The target is a DUF1036 domain-containing protein from Anaerobiospirillum, or possibly one domain of it.

Target sequence: MSKKSITAALALGVASLSFNAQALVLDCKNVAQVPIAVAVSYLDYDGKTWLVEGWYNFEPGEHAKIDLDSTNNIFYIYGEFQEGSEVSGGNGSLNLPIYYRTFKYVQGQNALQADKNVNFVRGVASNGVAEIAFGPLQSEAPQPPQGQPAPQAPRQ

The starting binder is a 64-residue minibinder: MRRRRDRVVRVTYEDFDGERVRARATLDADDRLVDFRSERGYTDIFLKRFGDKIWYIEARSPRR

Structure prediction before any mutation:
């Protein structure tokens, strides 16, 4: 199920700039066992305005696309898992306000009344598409190497 | 190169294709992510939460 759709320009006499309707597509999978809410920031079709919006909700195991009105491959993404885990940080992060309600604003024009300021992760699509997975990192448990003897108590 | 009191944690995650991938995360004394290296040898986007759970977002280019 698409979280957002872009209406492509129809050929019926539309010779306008709407042929720039190619979406920036974030092809997303929630591989966790808890829901995640995702906020994004992207450069609008005007090539000048950075928009910030939330929320795109993904149930456990959900695979769905977010279609954004952008021709720029750079995007920023933030997520919160329902159990209160934040998903932020990384190289090239950008600190932005978020709101615990549906929101959409122009970056830099809505700095008051933030519910929280969080670090968005910078991503780069290729030809307008990025494949994105959300989930937990799992500690790699120490496992006996194959063929390594297990420690044994002395038998005397 | 690690800073004093950094530690390396071996982790796994499920990539977009459903494959279990091994990685190493380097954490500083405040449990902040200082470095992340997937066995894919690829730049990944990872997010971290303090405490006993570490969560991620991985973004990559599509494969053909």
């Amino acid at each position: 199920m698409s979280k957002k759709s872009i209406t492509a320009a129809l050929a019926l006499g539309v010779a306008s700039l709407s042929f720039n309707a190619q979406a920036l597509v974030l092809d997303c999978k929630n591989v966790a066992q808890v829901p995640i809410a995702v906020a994004v920031s992207y450069l609008d079709y005007d090539g000048k305005t950075w928009l910030v919006e939330g929320w795109y909700n993904f149930e456990p195991g959900e695979h769905a696309k977010i279609d954004l009105d952008s021709t720029n491959n750079i995007f920023y993404i933030y997520g919160e898992f329902q159990e209160g885990s934040e998903v932020s940080g990384g190289n090239g992060s950008l600190n932005l306000p978020i709101y615990y309600r549906t929101f959409k604003y122009v970056q830099g024009q809505n700095a008051l009344q933030a519910d929280k300021n969080v670090n968005f992760v910078r991503g780069v699509a290729s030809n307008g598409v990025a494949e994105i997975a959300f989930g937990p990192l799992q500690s790699e448990a120490p496992q006996p190497p194959q063929g390594q003897p297990a420690p044994q108590a002395p038998r005397q | 190169m690690r800073r004093r009191r950094d530690r390396v944690v071996r982790v796994t995650y499920e990539d977009f294709d459903g494959e279990r991938v091994r990685a190493r995360a380097t954490l500083d004394a405040d449990d902040r992510l200082v470095d992340f290296r997937s066995e894919r040898g690829y730049t990944d986007i990872f997010l971290k939460r303090f405490g006993d759970k570490i969560w991620y977002i991985e973004a990559r280019s599509p494969r053909r």

The site centers on target strand E131–P136 and the loop that follows it, flanked by D27–V34 and F81–G90. All structures and outcomes here are computed predictions, untested by experiment. Mutations are always in the binder, and the residues named as their contacts are the target's. Each mutant is compared with the working design, the best so far.

## Mutant 1

Q: Binder F16 lies against target D27–K29, H63, E131 and I132. R20 grazes Q138, R22 touches E140, and I57 meets I77, V87 and F134. Would F16L, R20V, R22S and I57R hurt binding?

A: Yes, they are predicted to hurt badly, leaving no reliable pose. Losing the ring at 16 or putting charge among I57's nonpolar partners could explain it.

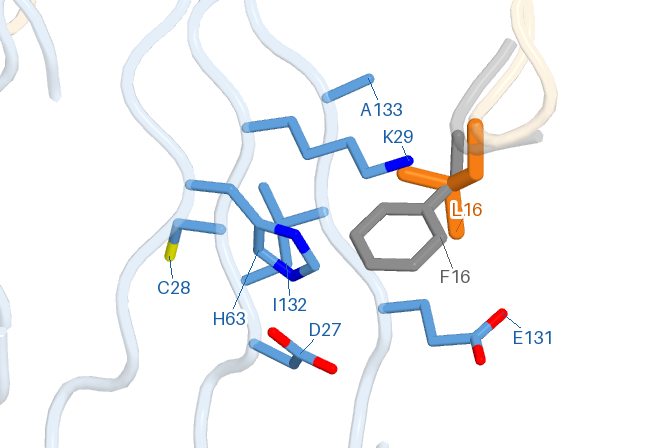
F16L overlaid on the earlier pose near target D27–K29, H63 and E131, with the old side chain gray, the new orange and the target blue. Each close-up shows one of several predicted models, with close polar atoms joined by dashes; the description keeps to bonds found in a majority of the models.

## Mutant 2

Q: Besides F16's contacts, D15 brushes A133, Y56 lies along A133–L137, and I45 has no steady partner. Does the D15Q/F16L/I45V/Y56F mutant retain, exceed or fall short of the working design's binding?

A: It falls far short in the prediction, with placement uncertain. F16L is the shared suspect with mutant 1.

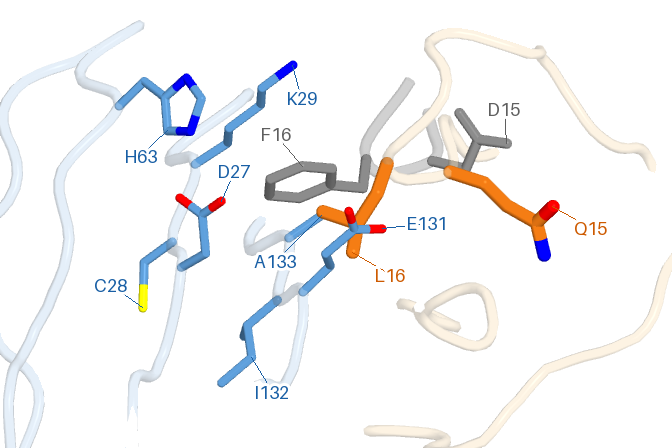
F16L and D15Q overlaid on the earlier pose near target K29, E131 and A133.

## Mutant 3

Q: V11 rests on target L137 and Q138, and F16 lies by H63. What is the net effect of V11L and F16R?

A: A large predicted loss, with no dependable pose. Arginine may replace a flat, nonpolar ring poorly, though V11L could also contribute.

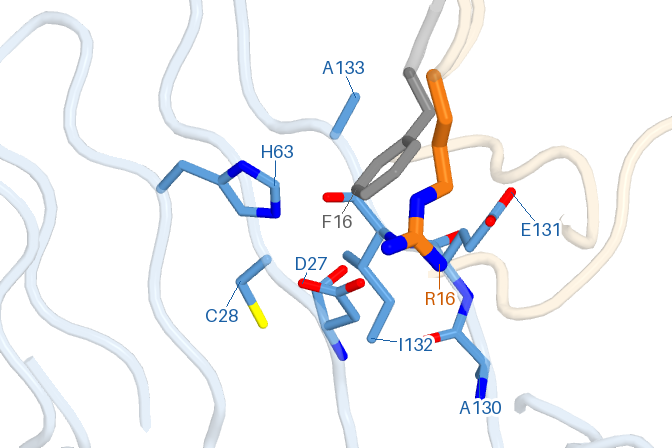
F16R overlaid on the earlier pose near target D27, H63 and E131.

## Mutant 4

Q: V11 touches L137 and Q138, while I45 lacks a steady contact. Would V11I and I45V hurt?

A: Yes, severely: the modelled binder no longer settles into place. Extra bulk at 11 may fit poorly, but the contacts don't explain so large an effect.

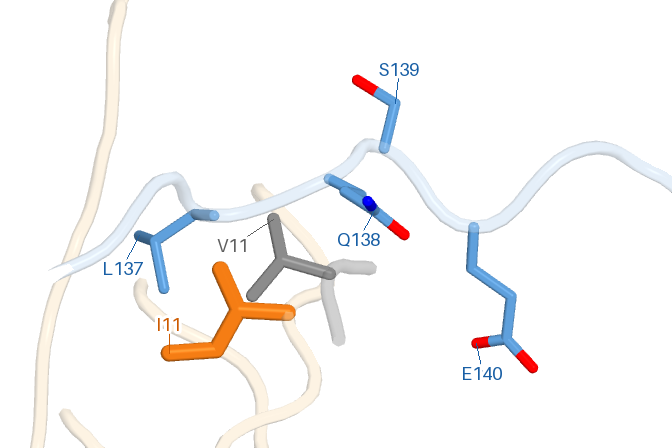
V11I overlaid on the earlier pose beside target L137–E140.

## Mutant 5

Q: F16 sits between K29 and I132, and F46 skims S88–G90. Does F16N with F46L retain, exceed or fall short of current binding?

A: It is predicted to fall far short, and the pose is unreliable. Small, polar asparagine probably cannot cover the ring's patch.

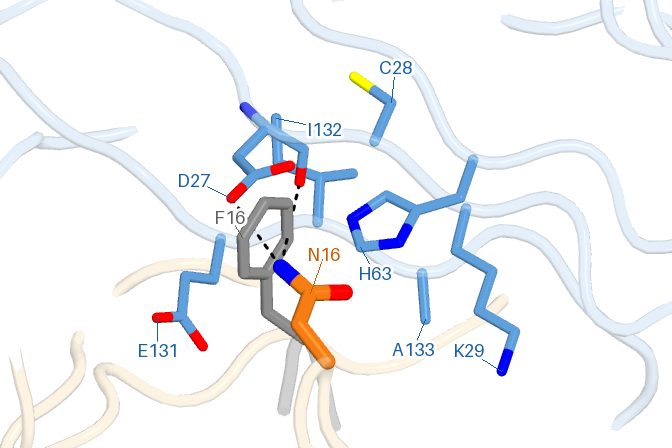
F16N near target D27–K29, H63 and I132.

## Mutant 6

Q: F16 contacts the patch around H63, and Y56 follows A133–L137. What is the net effect of F16A and Y56F?

A: A plain predicted loss, with placement in doubt. Removing a whole ring seems likelier to matter than removing a hydroxyl.

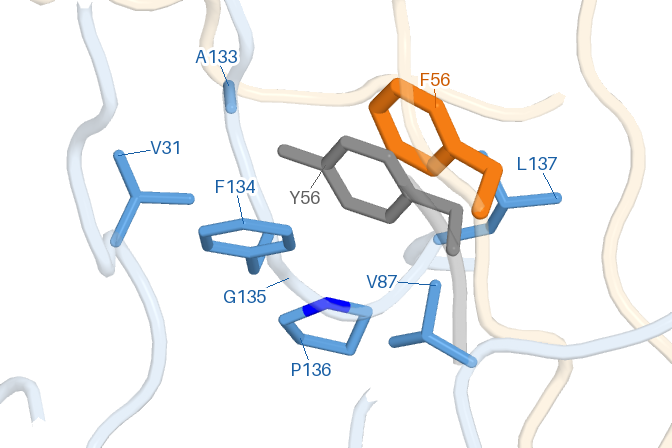
Y56F beside target V31 and A133–L137.

## Mutant 7

Q: F16 touches K29 and its neighbors, and K53 forms a salt bridge with target E83. Would F16G and K53D hurt?

A: Yes, heavily, according to the prediction, which finds no trustworthy pose. Glycine removes the side chain at 16, and aspartate may repel E83.

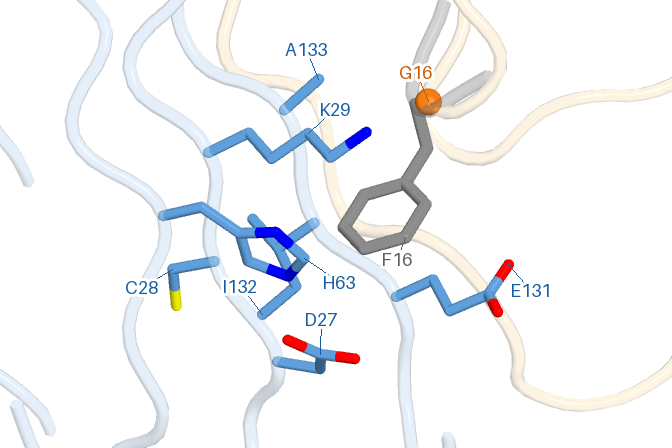
F16G overlaid on the earlier pose near target K29, H63 and I132.

## Mutant 8

Q: K48 makes a backbone hydrogen bond with S88. Y56 makes one with G135 and lies along A133–L137. Does K48F/Y56F retain, exceed or fall short of current binding?

A: It exceeds it in the prediction and becomes the working design. The pose shifts: F48 meets F81 and V87 without the S88 bond, binder I57 leaves V87, and F56 keeps tyrosine's contacts. The new nonpolar packing at 48 is a plausible cause, though not isolated.

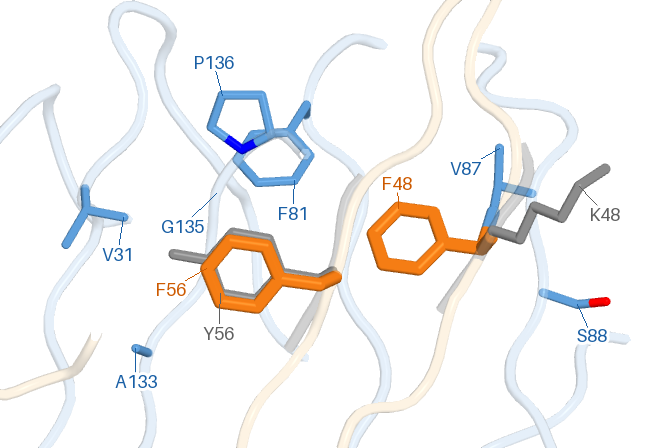
K48F and Y56F near target F81, V87, G135 and P136.

## Mutant 9

Q: R10 touches E140, Y13 touches L137, F16 lies by H63, and F56 follows A133–L137. What is the net effect of R10E, Y13F, F16I and F56Y?

A: A large predicted loss, with no convincing pose. Branched isoleucine may not mimic a ring, and glutamate could repel E140.

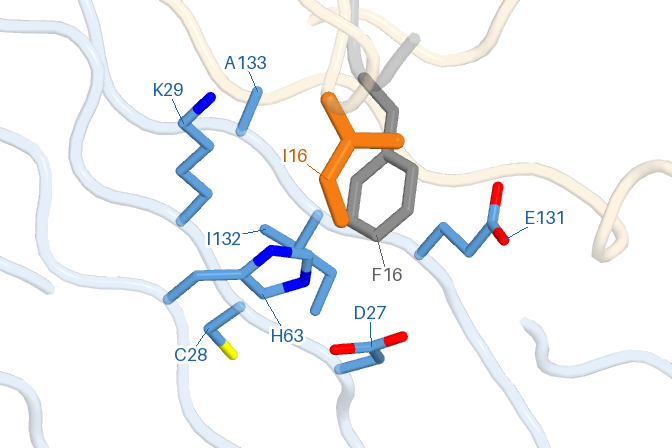
F16I near target D27–K29, H63 and E131.

## Mutant 10

Q: V9 has no steady partner. T12 touches E140 and forms a backbone hydrogen bond with Q138. Would V9E and T12S hurt?

A: No, they should help, and both are kept. S12 preserves those contacts and adds a hydrogen bond to E140, while binder R10 loses its packing there and R22 a salt bridge. Serine's hydroxyl may suit that carboxylate, though E9, still without a partner, could help indirectly.

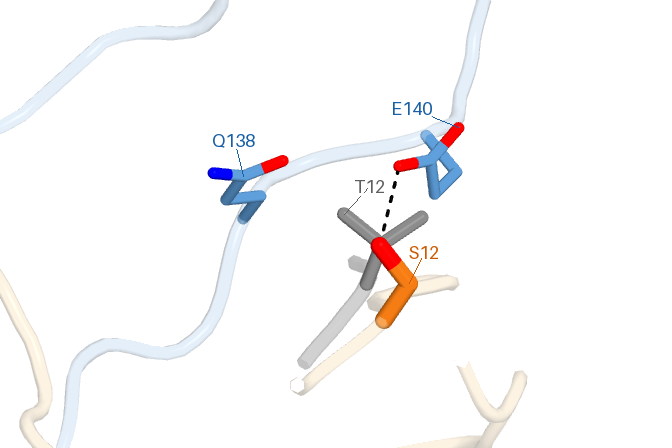
T12S beside target Q138 and E140.

## Mutant 11

Q: R10 has a backbone hydrogen bond with E140, F46 now touches V121, and A25 and T43 lack steady contacts. Does R10P/A25L/T43P/F46A retain, exceed or fall short of current binding?

A: It is predicted to exceed it, and all four carry forward. P10 keeps the bond and nestles against E140 and A141, L25 grazes L137, A46 still reaches V121, and P43 stays clear. Elsewhere, binder F50 gains E86, F56 gains V31, and W55 trades A32 for V34. A closer fit may explain the gain.

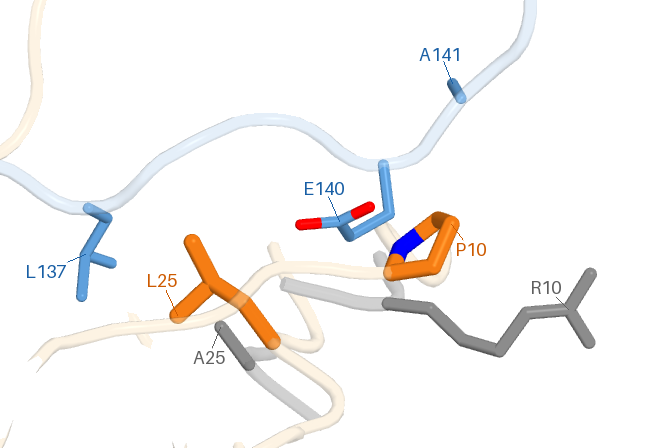
R10P and A25L near target L137, E140 and A141.

## Mutant 12

Q: F16 lies by H63, W55 meets V34, F81, G135 and P136, F56 touches V31 and A133–L137, and E58 pairs with A133's backbone. What is the net effect of F16D, W55F, F56Y and E58F?

A: A large predicted loss, with the pose unresolved. Aspartate at 16 would face acidic D27 and E131, and a smaller ring at 55 may cover less surface.

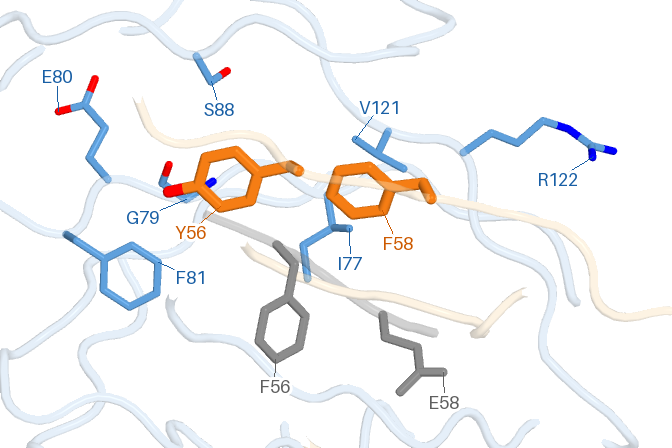
F56Y and E58F overlaid on the earlier pose, with target I77, F81 and V121.

## Mutant 13

Q: E14 touches V31, F48 now touches G89, F50 meets E86, and P62 rests on V129 and E131. Would E14L, F48Q, F50D and P62R hurt?

A: Yes, they are predicted to hurt greatly. The pose shifts, L14 only brushes V31 and A133, and D50 sits near like-charged E86. Binder W55 loses V34, and F56 loses V31 and A133. Repulsion and lost packing probably outweigh R62's salt bridge with E131 and Q48's backbone bond with S88.

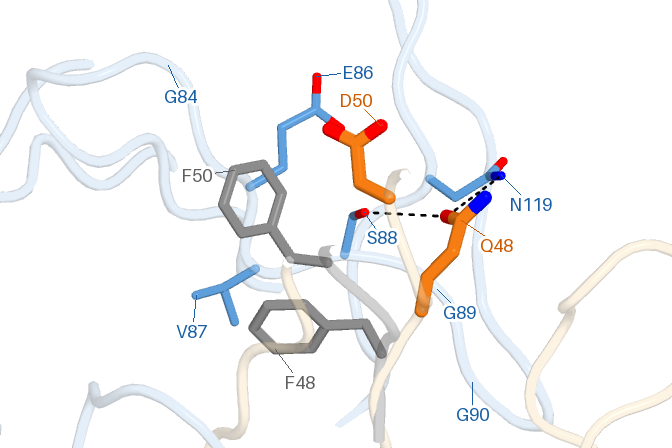
F48Q and F50D near target E86–G90.

## Mutant 14

Q: S12 hydrogen-bonds with Q138 and E140, while F16 spans D27–K29, H63, E131 and I132. Does S12Y/F16K retain, exceed or fall short of current binding?

A: Predicted binding falls far short. K16 gains a salt bridge with D27 and a hydrogen bond to H63 but loses C28, K29 and I132. Y12 spreads over Q138–E140 without the hydrogen bond to E140. The new polar contacts apparently cannot replace what is lost.

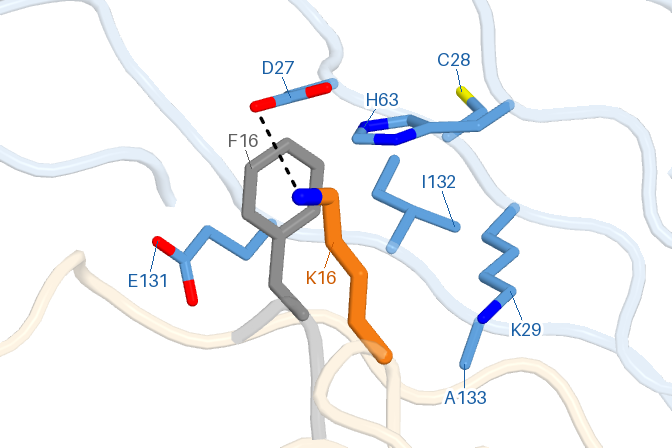
F16K near target D27, H63 and E131.

## Mutant 15

Q: L33 grazes target N91, and D44 has no steady partner. What is the net effect of L33I and D44I?

A: A net predicted gain, so both join the working design. Neither isoleucine makes a steady contact. Binder L25 settles against L137 and I45 against V121, while P10 loses A141 and F50 loses E86. Any benefit is probably indirect.

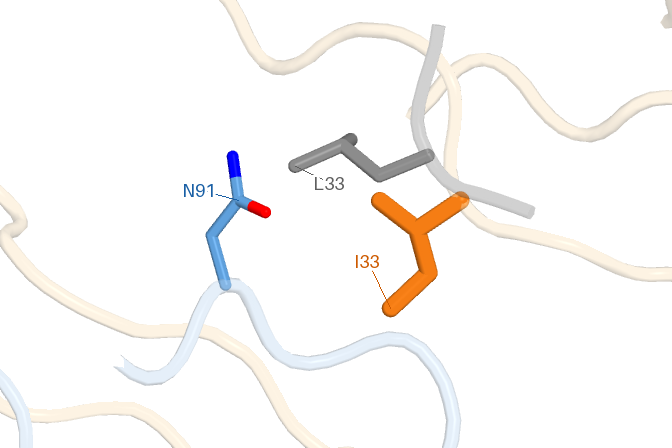
L33I near target N91.

## Mutant 16

Q: E14 touches V31, and F48 now rests on V87. Would E14D and F48S hurt?

A: Yes, a steep drop is predicted, with no secure pose. Both side chains shrink and may no longer reach those valines.

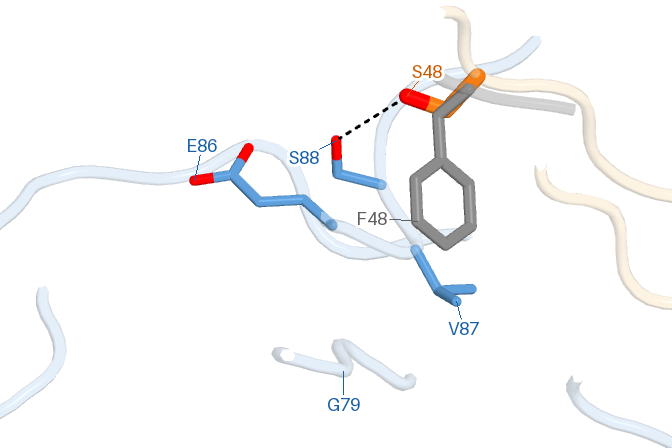
F48S near target E86, V87 and S88.

## Mutant 17

Q: F36 touches L137, and F56 covers V31 and A133–L137. Does F36V/F56M retain, exceed or fall short of current binding?

A: It roughly retains it in the prediction, and the working design stays unchanged. V36 loses L137, while M56 keeps A133, L137 and the G135 backbone bond. Neither ring seems essential.

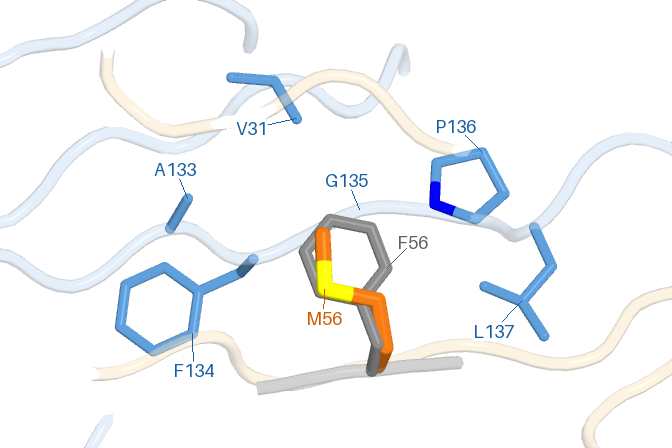
F56M beside target V31 and A133–L137.

## The design and its target

The best design is mutant 15, predicted to bind far better than the start, with a confidently modelled interface. It carries V9E, R10P, T12S, A25L, L33I, T43P, D44I, F46A, K48F and Y56F.

Final sequence: MRRRRDRVEPVSYEDFDGERVRARLTLDADDRIVDFRSERGYPIIALFRFGDKIWFIEARSPRR

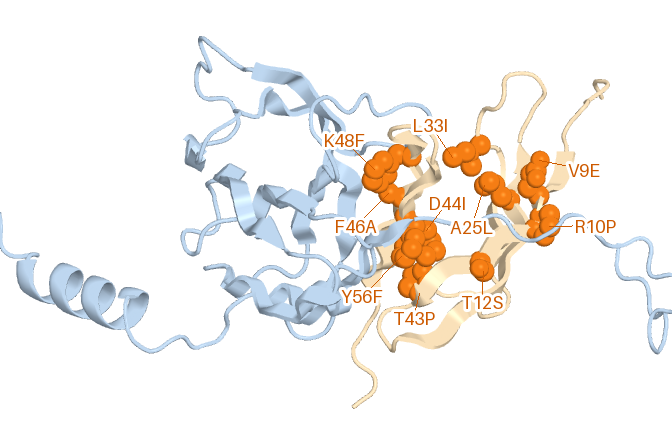
The final complex, with the target pale blue, the binder pale orange and changed side chains as orange spheres.

The predictions favor a binder that pairs backbones with the target: positions 54, 56, 58 and 60 with L137, G135, A133 and E131, and positions 10 and 12 with E140 and Q138. Around these, they favor nonpolar cover for target L137 from binder V11, Y13, L25, L47 and I54, and a broad ring, W55, against V34, F81 and P136.

They also favor phenylalanine at 16 and at 48, a sizable nonpolar residue at 56 (phenylalanine or methionine), and a small hydrogen-bonding serine at 12. Every mutant replacing F16 fares worse, although each has other mutations too, so no single substitution is proven responsible. The predictions argue against polar replacements at 48 and against placing acids near target D27, E83, E86, E131 or E140.